# Residue replacements in a minibinder against an AraC-like protein

The target was an AraC-like DNA-binding protein from *Pedobacter cryoconitis*: MYGGGQEIKCSTMKNSESYNTMLLNRLLIFIEANIRDTSLNATVICDHLGVSRTVLYVRLRNSTCQTLHEFIKSVRLKRSLLLLQEERLNIGQIAYEVGFSSHSYFDRCFVDYFGFRPKDYSLNKPIVKKEAWN

The starting design was a 65-residue minibinder: MSSSLQLKLHIAFIRFIRAKKNKGNLEEPRREFREARRELERSGSSPERRRYLRAYQAIYDRYAA

Predicted structure:
Amino acid sequence: MYGGGQEIKCSTMKNSESYNTMLLNRLLIFIEANIRDTSLNATVICDHLGVSRTVLYVRLRNSTCQTLHEFIKSVRLKRSLLLLQEERLNIGQIAYEVGFSSHSYFDRCFVDYFGFRPKDYSLNKPIVKKEAWN
Amino acid sequence: MSSSLQLKLHIAFIRFIRAKKNKGNLEEPRREFREARRELERSGSSPERRRYLRAYQAIYDRYAA
């Protein structure tokens, strides 16, 4: 249990929370706009954001506990949920649409991240309809 | 404002997935998600944001019990 430095954490969070939120939001938007680009990497991202690798990695780790690679993957996997929900593309097409280099790699990453296969996600039950009963 | 809210939802989601994998406390990530959901609902969510919210919610619901 690391309880020391409470005041430092508060001060740092106040000063950098707005900056971190703006930076990570710009990161998220950029990843989503370029989600299919398999060559998306730290150099391209840092150039776009106008920050060093160190600044990006520290801010990302502090907010998410993820590396840049892990964060990009999480955004791609999240987007795949939307595409699965739309039921317009097959799973292989979805893998490429969200920037994975192969269907089998996508399947493995999806199972590792979510704990079930993409084909088991297909939900056709509208949550809005259940809420509308009230 | 709305773009920072989408980041908040994604970070809460990342934390939920990590807690689930590590057999950790799921209540805090769930609370963060609920707070972000309420904020998004108050802001008059677009159809696209409701799709994102529904996709996230389906994952949370899968592990609710």

The site was largely helical. Binder helix 1 ran from target T21, L24 and L28, across F71, S74 and V75, to D112, Y113 and F114. Binder helix 3 covered target K78, L81, L82 and E86 and reached F116 and Y121. All structures and binding outcomes here were computed predictions, and none was measured.

Each mutant was made from and compared with the working design, the best up to that point, which was initially the starting sequence.

## 1. Y63R

Binder Y63, in the loop after helix 3, hydrogen-bonded to the backbone of target F114. The predicted outcome of Y63R was a loss of binding.

The arginine bonded instead to the backbone of target D112 and Y113, the pose shifted, and binder K21 lost its own hydrogen bond to D112. The new bonds may have drawn the binder out of a better alignment.

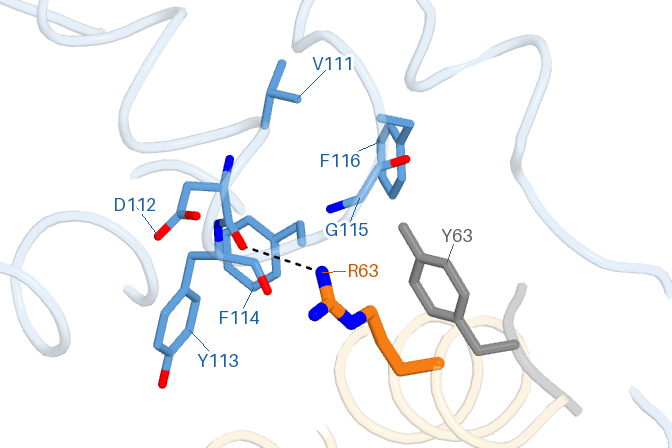
Y63R beside target D112, Y113 and F114, with the old side chain gray, the new one orange and target residues blue. Dashes in these pictures mark polar contacts in a single prediction; a bond that most other predictions lack is treated as absent in the text.

## 2. F13Y

Binder F13, in helix 1, lay against target Y113 and F114. The computed effect of F13Y on binding was a reduction.

Tyrosine kept both partners, but binder I17 and K21 no longer rested on target Y113. The added hydroxyl was perhaps hard to accommodate in this aromatic cluster.

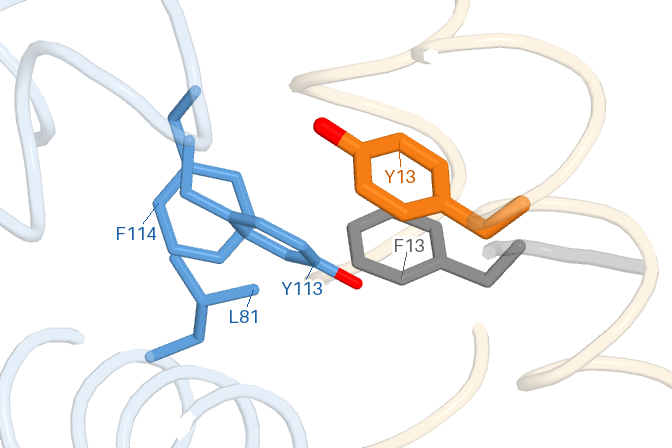
F13Y with target L81, Y113 and F114.

## 3. F13W

The same binder phenylalanine, next to target Y113 and F114, became tryptophan. Relative to the working design, F13W weakened the modelled association.

The indole still reached both rings, but binder I17 and K21 came away from target Y113, and the salt bridge to target D112 broke. Both larger aromatics had cost their neighbours contacts, suggesting that phenylalanine already filled the available space.

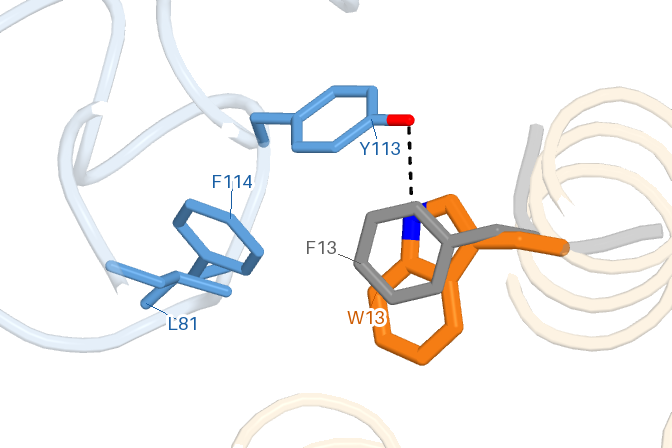
F13W with target L81, Y113 and F114.

## 4. Q6I

Binder Q6, early in helix 1, hydrogen-bonded to target E32. The predicted affinity of Q6I came out about even with the working design, and glutamine was retained.

Isoleucine gave up the bond and only grazed target K78. That bond was apparently worth little, as is common where water competes for polar groups.

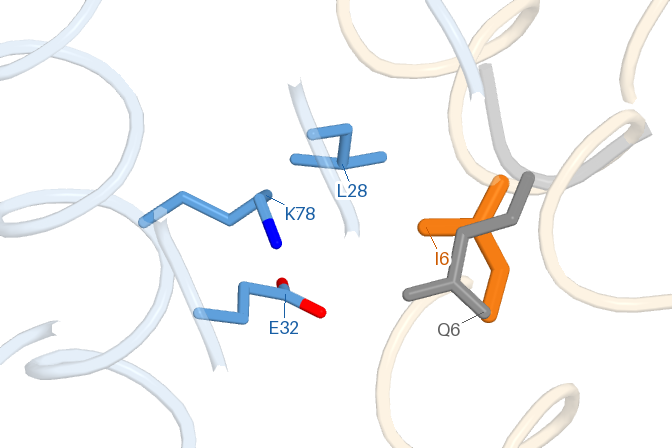
Q6I with target L28, E32 and K78.

## 5. Q6E+H10D+I14Y+R15T

All four replacements fell in helix 1. Binder Q6 bonded to target E32, and binder R15 to the backbone of target S63. Binder H10 sat against target F71, S74, V75 and K78, and binder I14 against target T64, Q66, F71 and S74. The mutant was expected to bind far more weakly than the working design.

No reliable pose emerged. Burying aspartate near target F71 and V75, or facing target E32 with another acid, could have been costly, but no single replacement could be blamed.

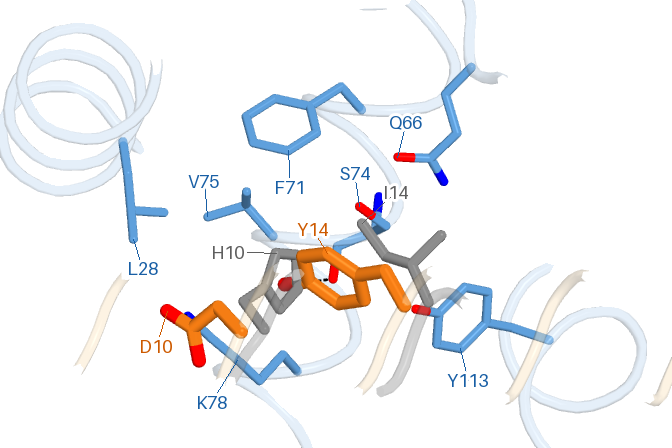
I14Y and H10D with target Q66, F71, S74, V75 and K78.

## 6. I11E

Binder I11, in helix 1, leaned on target T64. The computed binding call for I11E was a large loss.

The mutant could not be placed on the target with confidence. Although isoleucine had made only modest contact, its position probably lay too sheltered from water to tolerate a carboxylate.

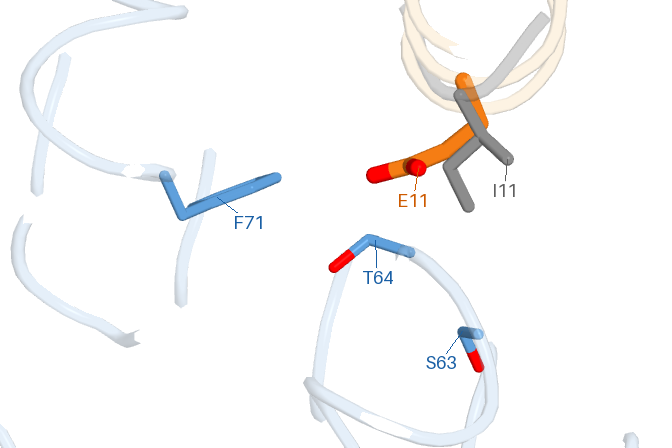
I11E overlaid on the earlier design's pose, with target S63, T64 and F71.

## 7. K21P

Binder K21, late in helix 1, made a salt bridge and a backbone hydrogen bond with target D112 and lay along target Y113. The predicted outcome of K21P was a large loss of binding.

Proline held no lasting contact, and binder I59 parted from target Y121. Lacking an amide hydrogen, proline may have distorted the helix as well as removing the link to the target.

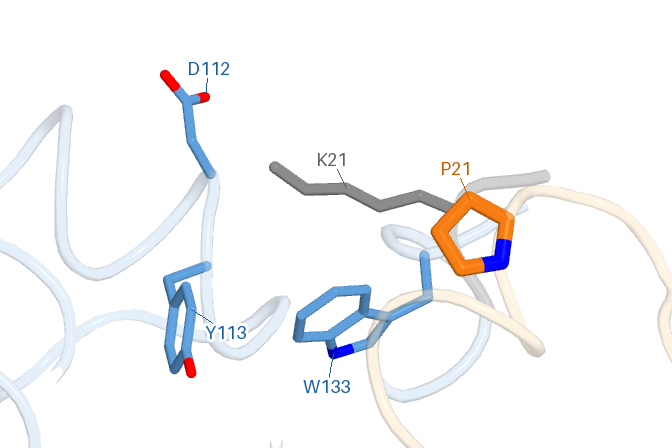
K21P with target D112, Y113 and W133.

## 8. I17W+R18W+R51E+A55R

In helix 1, binder I17 touched target Y113 and binder R18 bonded to the backbone of target C65. In helix 3, binder R51 paired with target E86 and binder A55 touched target L81. The modelled effect of the combined replacements was a severe reduction in binding.

Without a dependable pose, the cause stayed unresolved. Crowding by adjacent tryptophans, repulsion from target E86 and a charge beside target L81 were all plausible.

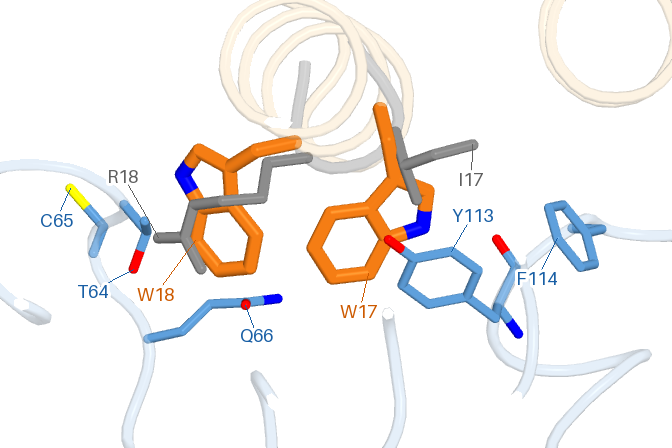
I17W and R18W overlaid on the earlier design's pose, with target C65, Q66, Y113 and F114.

## 9. I17T

Binder I17 offered target Y113 a nonpolar surface. Relative to the working design, I17T weakened the predicted association.

Threonine scarcely reached the ring, which also lost its contact with binder K21. Farther off, binder I11 left target T64 and the salt bridge to target E86 disappeared. A smaller, more polar side chain likely covered the tyrosine less well.

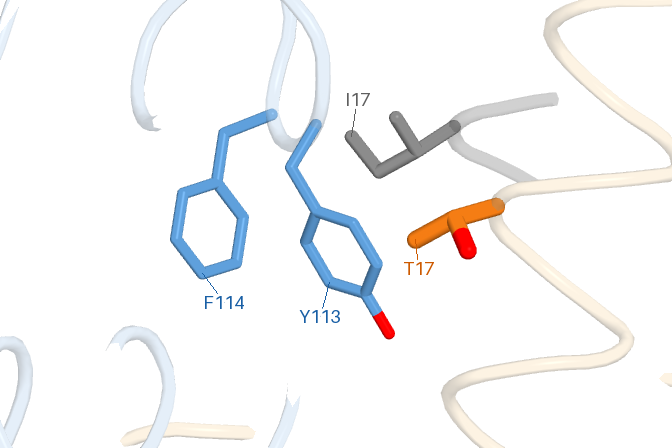
I17T with target Y113 and F114.

## 10. H10W+R51F+Y56D+I59F

Binder H10 occupied the patch around target F71 and V75. In helix 3, binder R51 paired with target E86, binder Y56 lay on target K78, and binder I59 nestled among target L81, F114, F116 and Y121. The mutant's computed affinity came out far behind the working design.

Its placement was too uncertain to assign contacts. Larger rings at two enclosed positions may have overfilled the interface, though the lost salt bridge or the new aspartate could also have contributed.

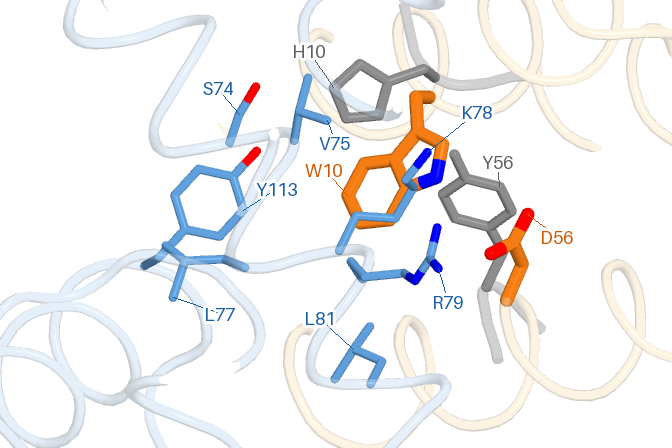
H10W and Y56D overlaid on the earlier design's pose, with target S74, V75, K78 and L81.

## 11. S4Y

Binder S4, near the start of helix 1, only brushed target T21 and N25. S4Y was expected to show weaker binding than the working design.

Tyrosine settled against target T21, and nothing else changed at the interface. The contacts did not explain the loss.

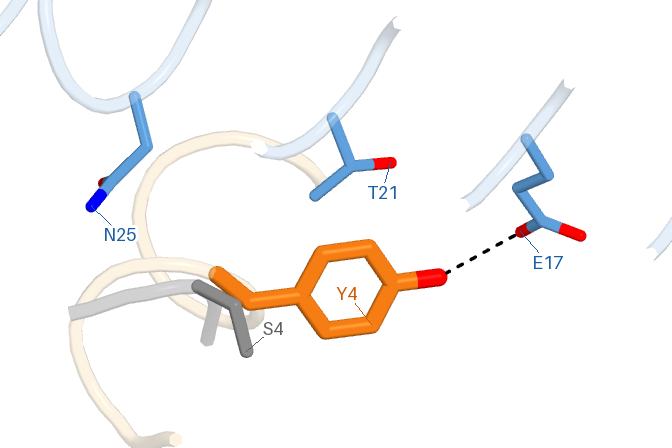
S4Y with target E17, T21 and N25.

## 12. R18V+K21N+R54T+I59W

Binder R18 and K21 tied helix 1 to target C65 and D112, respectively. Binder R54 skimmed target Q85 and V128, while binder I59 met target L81, F114, F116 and Y121. The predicted binding call was a loss.

Valine and asparagine dropped both ties, and threonine remained peripheral. Tryptophan kept target F114 and F116 but not L81 or Y121, and it bonded to the F114 backbone as binder Y63 let go. Either the shorter helix 1 side chains or the rearranged packing might have been responsible.

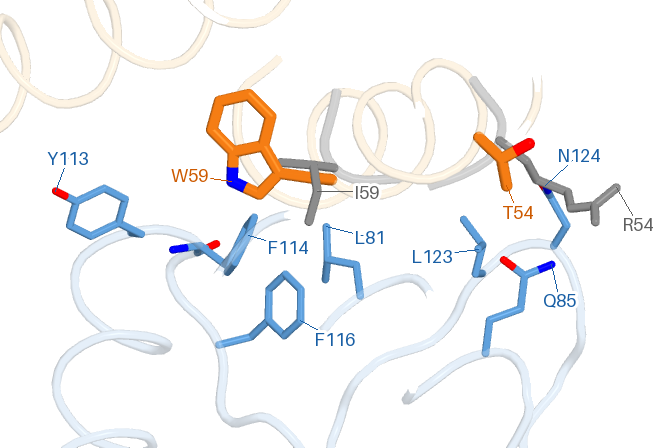
I59W and R54T with target L81, Q85, F114 and F116.

## 13. K21Q

Binder K21 engaged both the charge and the backbone of target D112, along with the ring of target Y113. The modelled outcome of K21Q was no real change in binding, so lysine stayed.

Glutamine kept only the backbone hydrogen bond. The salt bridge therefore seemed dispensable, and the earlier proline result probably reflected more than a missing charge.

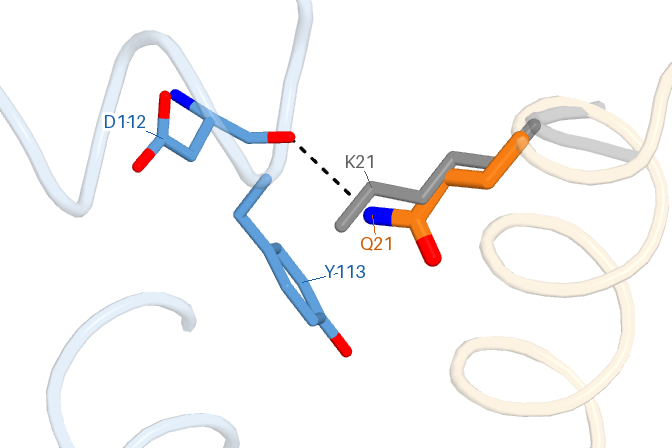
K21Q with target D112 and Y113.

## 14. F13W+K21R+A58S+A64S

Binder F13 lay against target Y113 and F114, and binder K21 held target D112. Binder A58, in helix 3, lightly touched target Y121, L123 and I127, while binder A64, in the terminal loop, had no steady partner. The predicted effect on binding was a reduction.

Tryptophan kept the aromatic contacts, arginine kept the backbone bond, and binder S58 met target P126, while binder S64 stayed free. Contacts with target T21, E86 and Y121 were lost. F13W was a reasonable suspect, having been unfavorable alone.

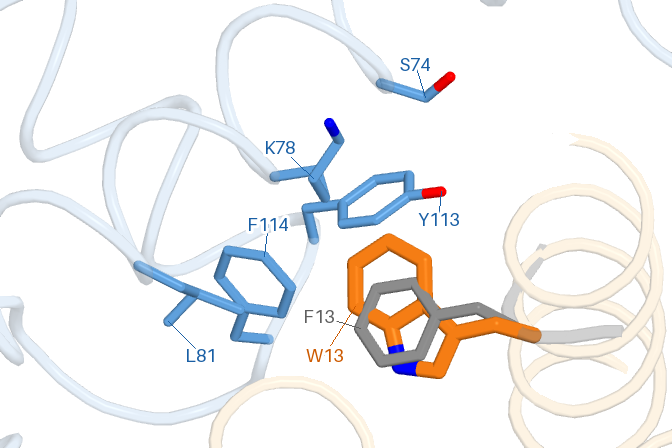
F13W with target K78, L81, Y113 and F114.

## 15. L7M+Y52F+Y56L+R62I

Binder L7, in helix 1, fitted among target T21, L24, N25 and L28. In helix 3, both binder tyrosines touched target K78, with Y52 also reaching target L82 and R79, and binder R62 lay across target F116. Relative to the working design, the replacements greatly weakened the computed association.

No trustworthy pose was obtained. All the new side chains were hydrophobic, which suggested that shape or polar groups also mattered, but their effects could not be separated.

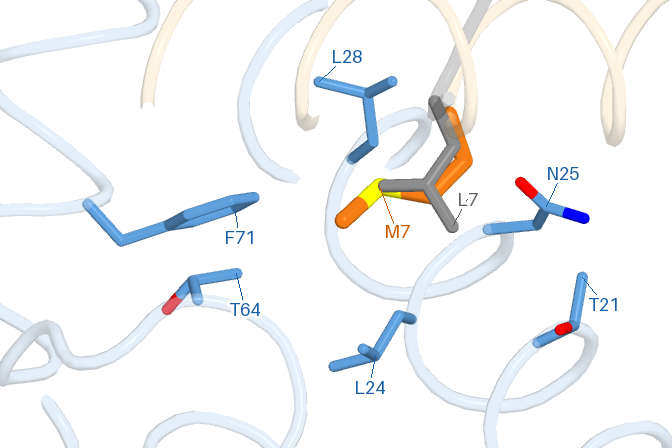
L7M with target T21, L24, N25 and L28.

## 16. A55M

Binder A55, in helix 3, touched target L81 with its lone methyl group. The predicted affinity of A55M came out far ahead, and this mutant became the working design.

Methionine spanned target K78, L81 and L82. Binder H10 and F13 gained contacts with K78, although binder Y52 lost its own, and binder I17 reached target W133. The flexible, nonpolar chain probably filled a hollow that alanine had left empty.

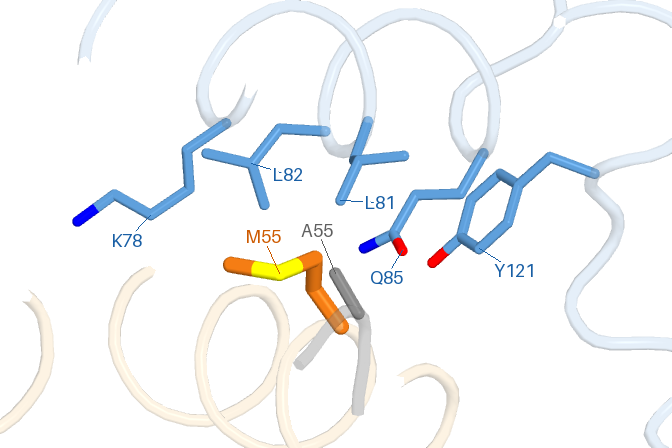
A55M with target K78, L81, L82, Q85 and Y121.

## 17. R15H

In the working design, now carrying M55, binder R15 in helix 1 hydrogen-bonded to the backbone of target S63. R15H was expected to bind more weakly, and arginine was kept.

Histidine preserved that bond, but binder I17, K20 and K21 all lost touch with target W133. The shorter side chain may have required a small adjustment of the helix, since the local contacts alone offered no explanation.

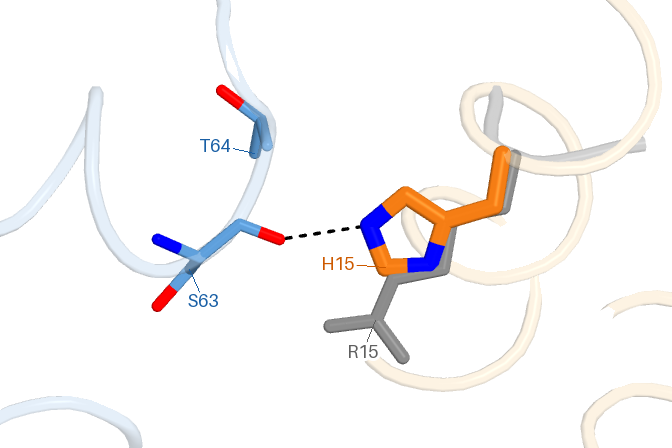
R15H with target S63 and T64.

## 18. Q6R+H10F+R51A+Y52E

Binder Q6 now only grazed target L28 and E32, while binder H10 sat by target F71 and V75 and bonded to target S74 and K78. Binder R51 engaged target Q85 and E86, and binder Y52 touched target L82. The computed binding call was a gain, and all four replacements joined the working design.

Binder R6 formed a salt bridge with target E32, despite lying near the like charge of target K78, which paired with binder E52. Binder F10 gave up histidine's hydrogen bonds but extended its packing to target L28. Binder A51 lost the salt bridge and kept its backbone bond to target Q85. Better nonpolar coverage and new charge pairs plausibly outweighed the losses, though no replacement was tested alone.

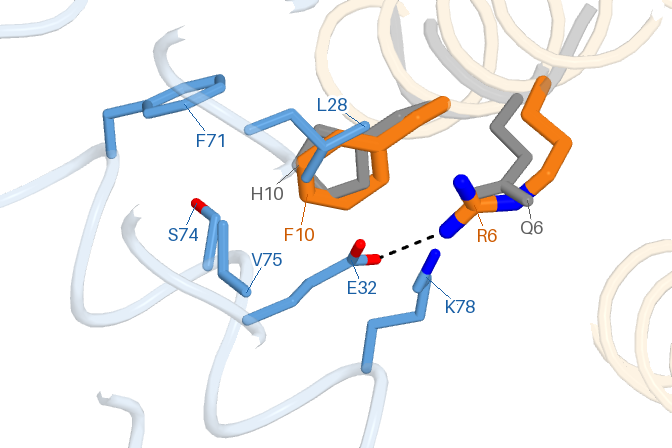
H10F and Q6R with target L28, E32, F71, V75 and K78.

## The resulting design

The best design overall, predicted to bind far better than the start, was Q6R+H10F+R51A+Y52E+A55M: MSSSLRLKLFIAFIRFIRAKKNKGNLEEPRREFREARRELERSGSSPERRAELRMYQAIYDRYAA

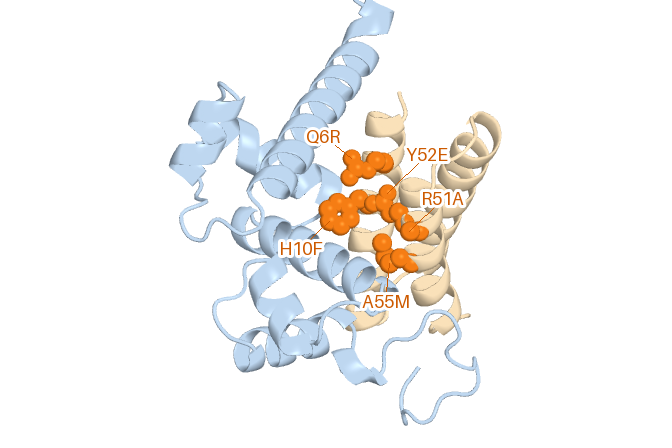
The final complex, with the target pale blue, the binder pale orange and side chains that differ from the start as orange spheres.

## What the target wanted

The predictions favored a closely fitted nonpolar face across two binder helices. On helix 1, L7, F10 and I14 covered the target surface from T21 and L28 to F71 and V75, while binder F13 and I17 met the target's Y113 and F114 patch. On helix 3, I59 lay among target L81, F116 and Y121. The clearest single gain came from a long, flexible, nonpolar side chain at binder position 55, against target K78, L81 and L82.

Around that core, the favored design had a positive residue at position 6 for target E32 and a negative one at 52 for target K78, although these, like F10 and A51, were supported only as a group. Binder position 21 accepted lysine or glutamine, both reaching the backbone of target D112. Serine at binder position 4, arginine at 15 and tyrosine at 63 each fared better than the one alternative tested alone.

The binder changes to avoid, by these predictions, were an acid at 11, rings larger than phenylalanine at 13, a small polar residue at 17 and proline at 21. Replacing several packed residues at once usually lowered predicted binding too.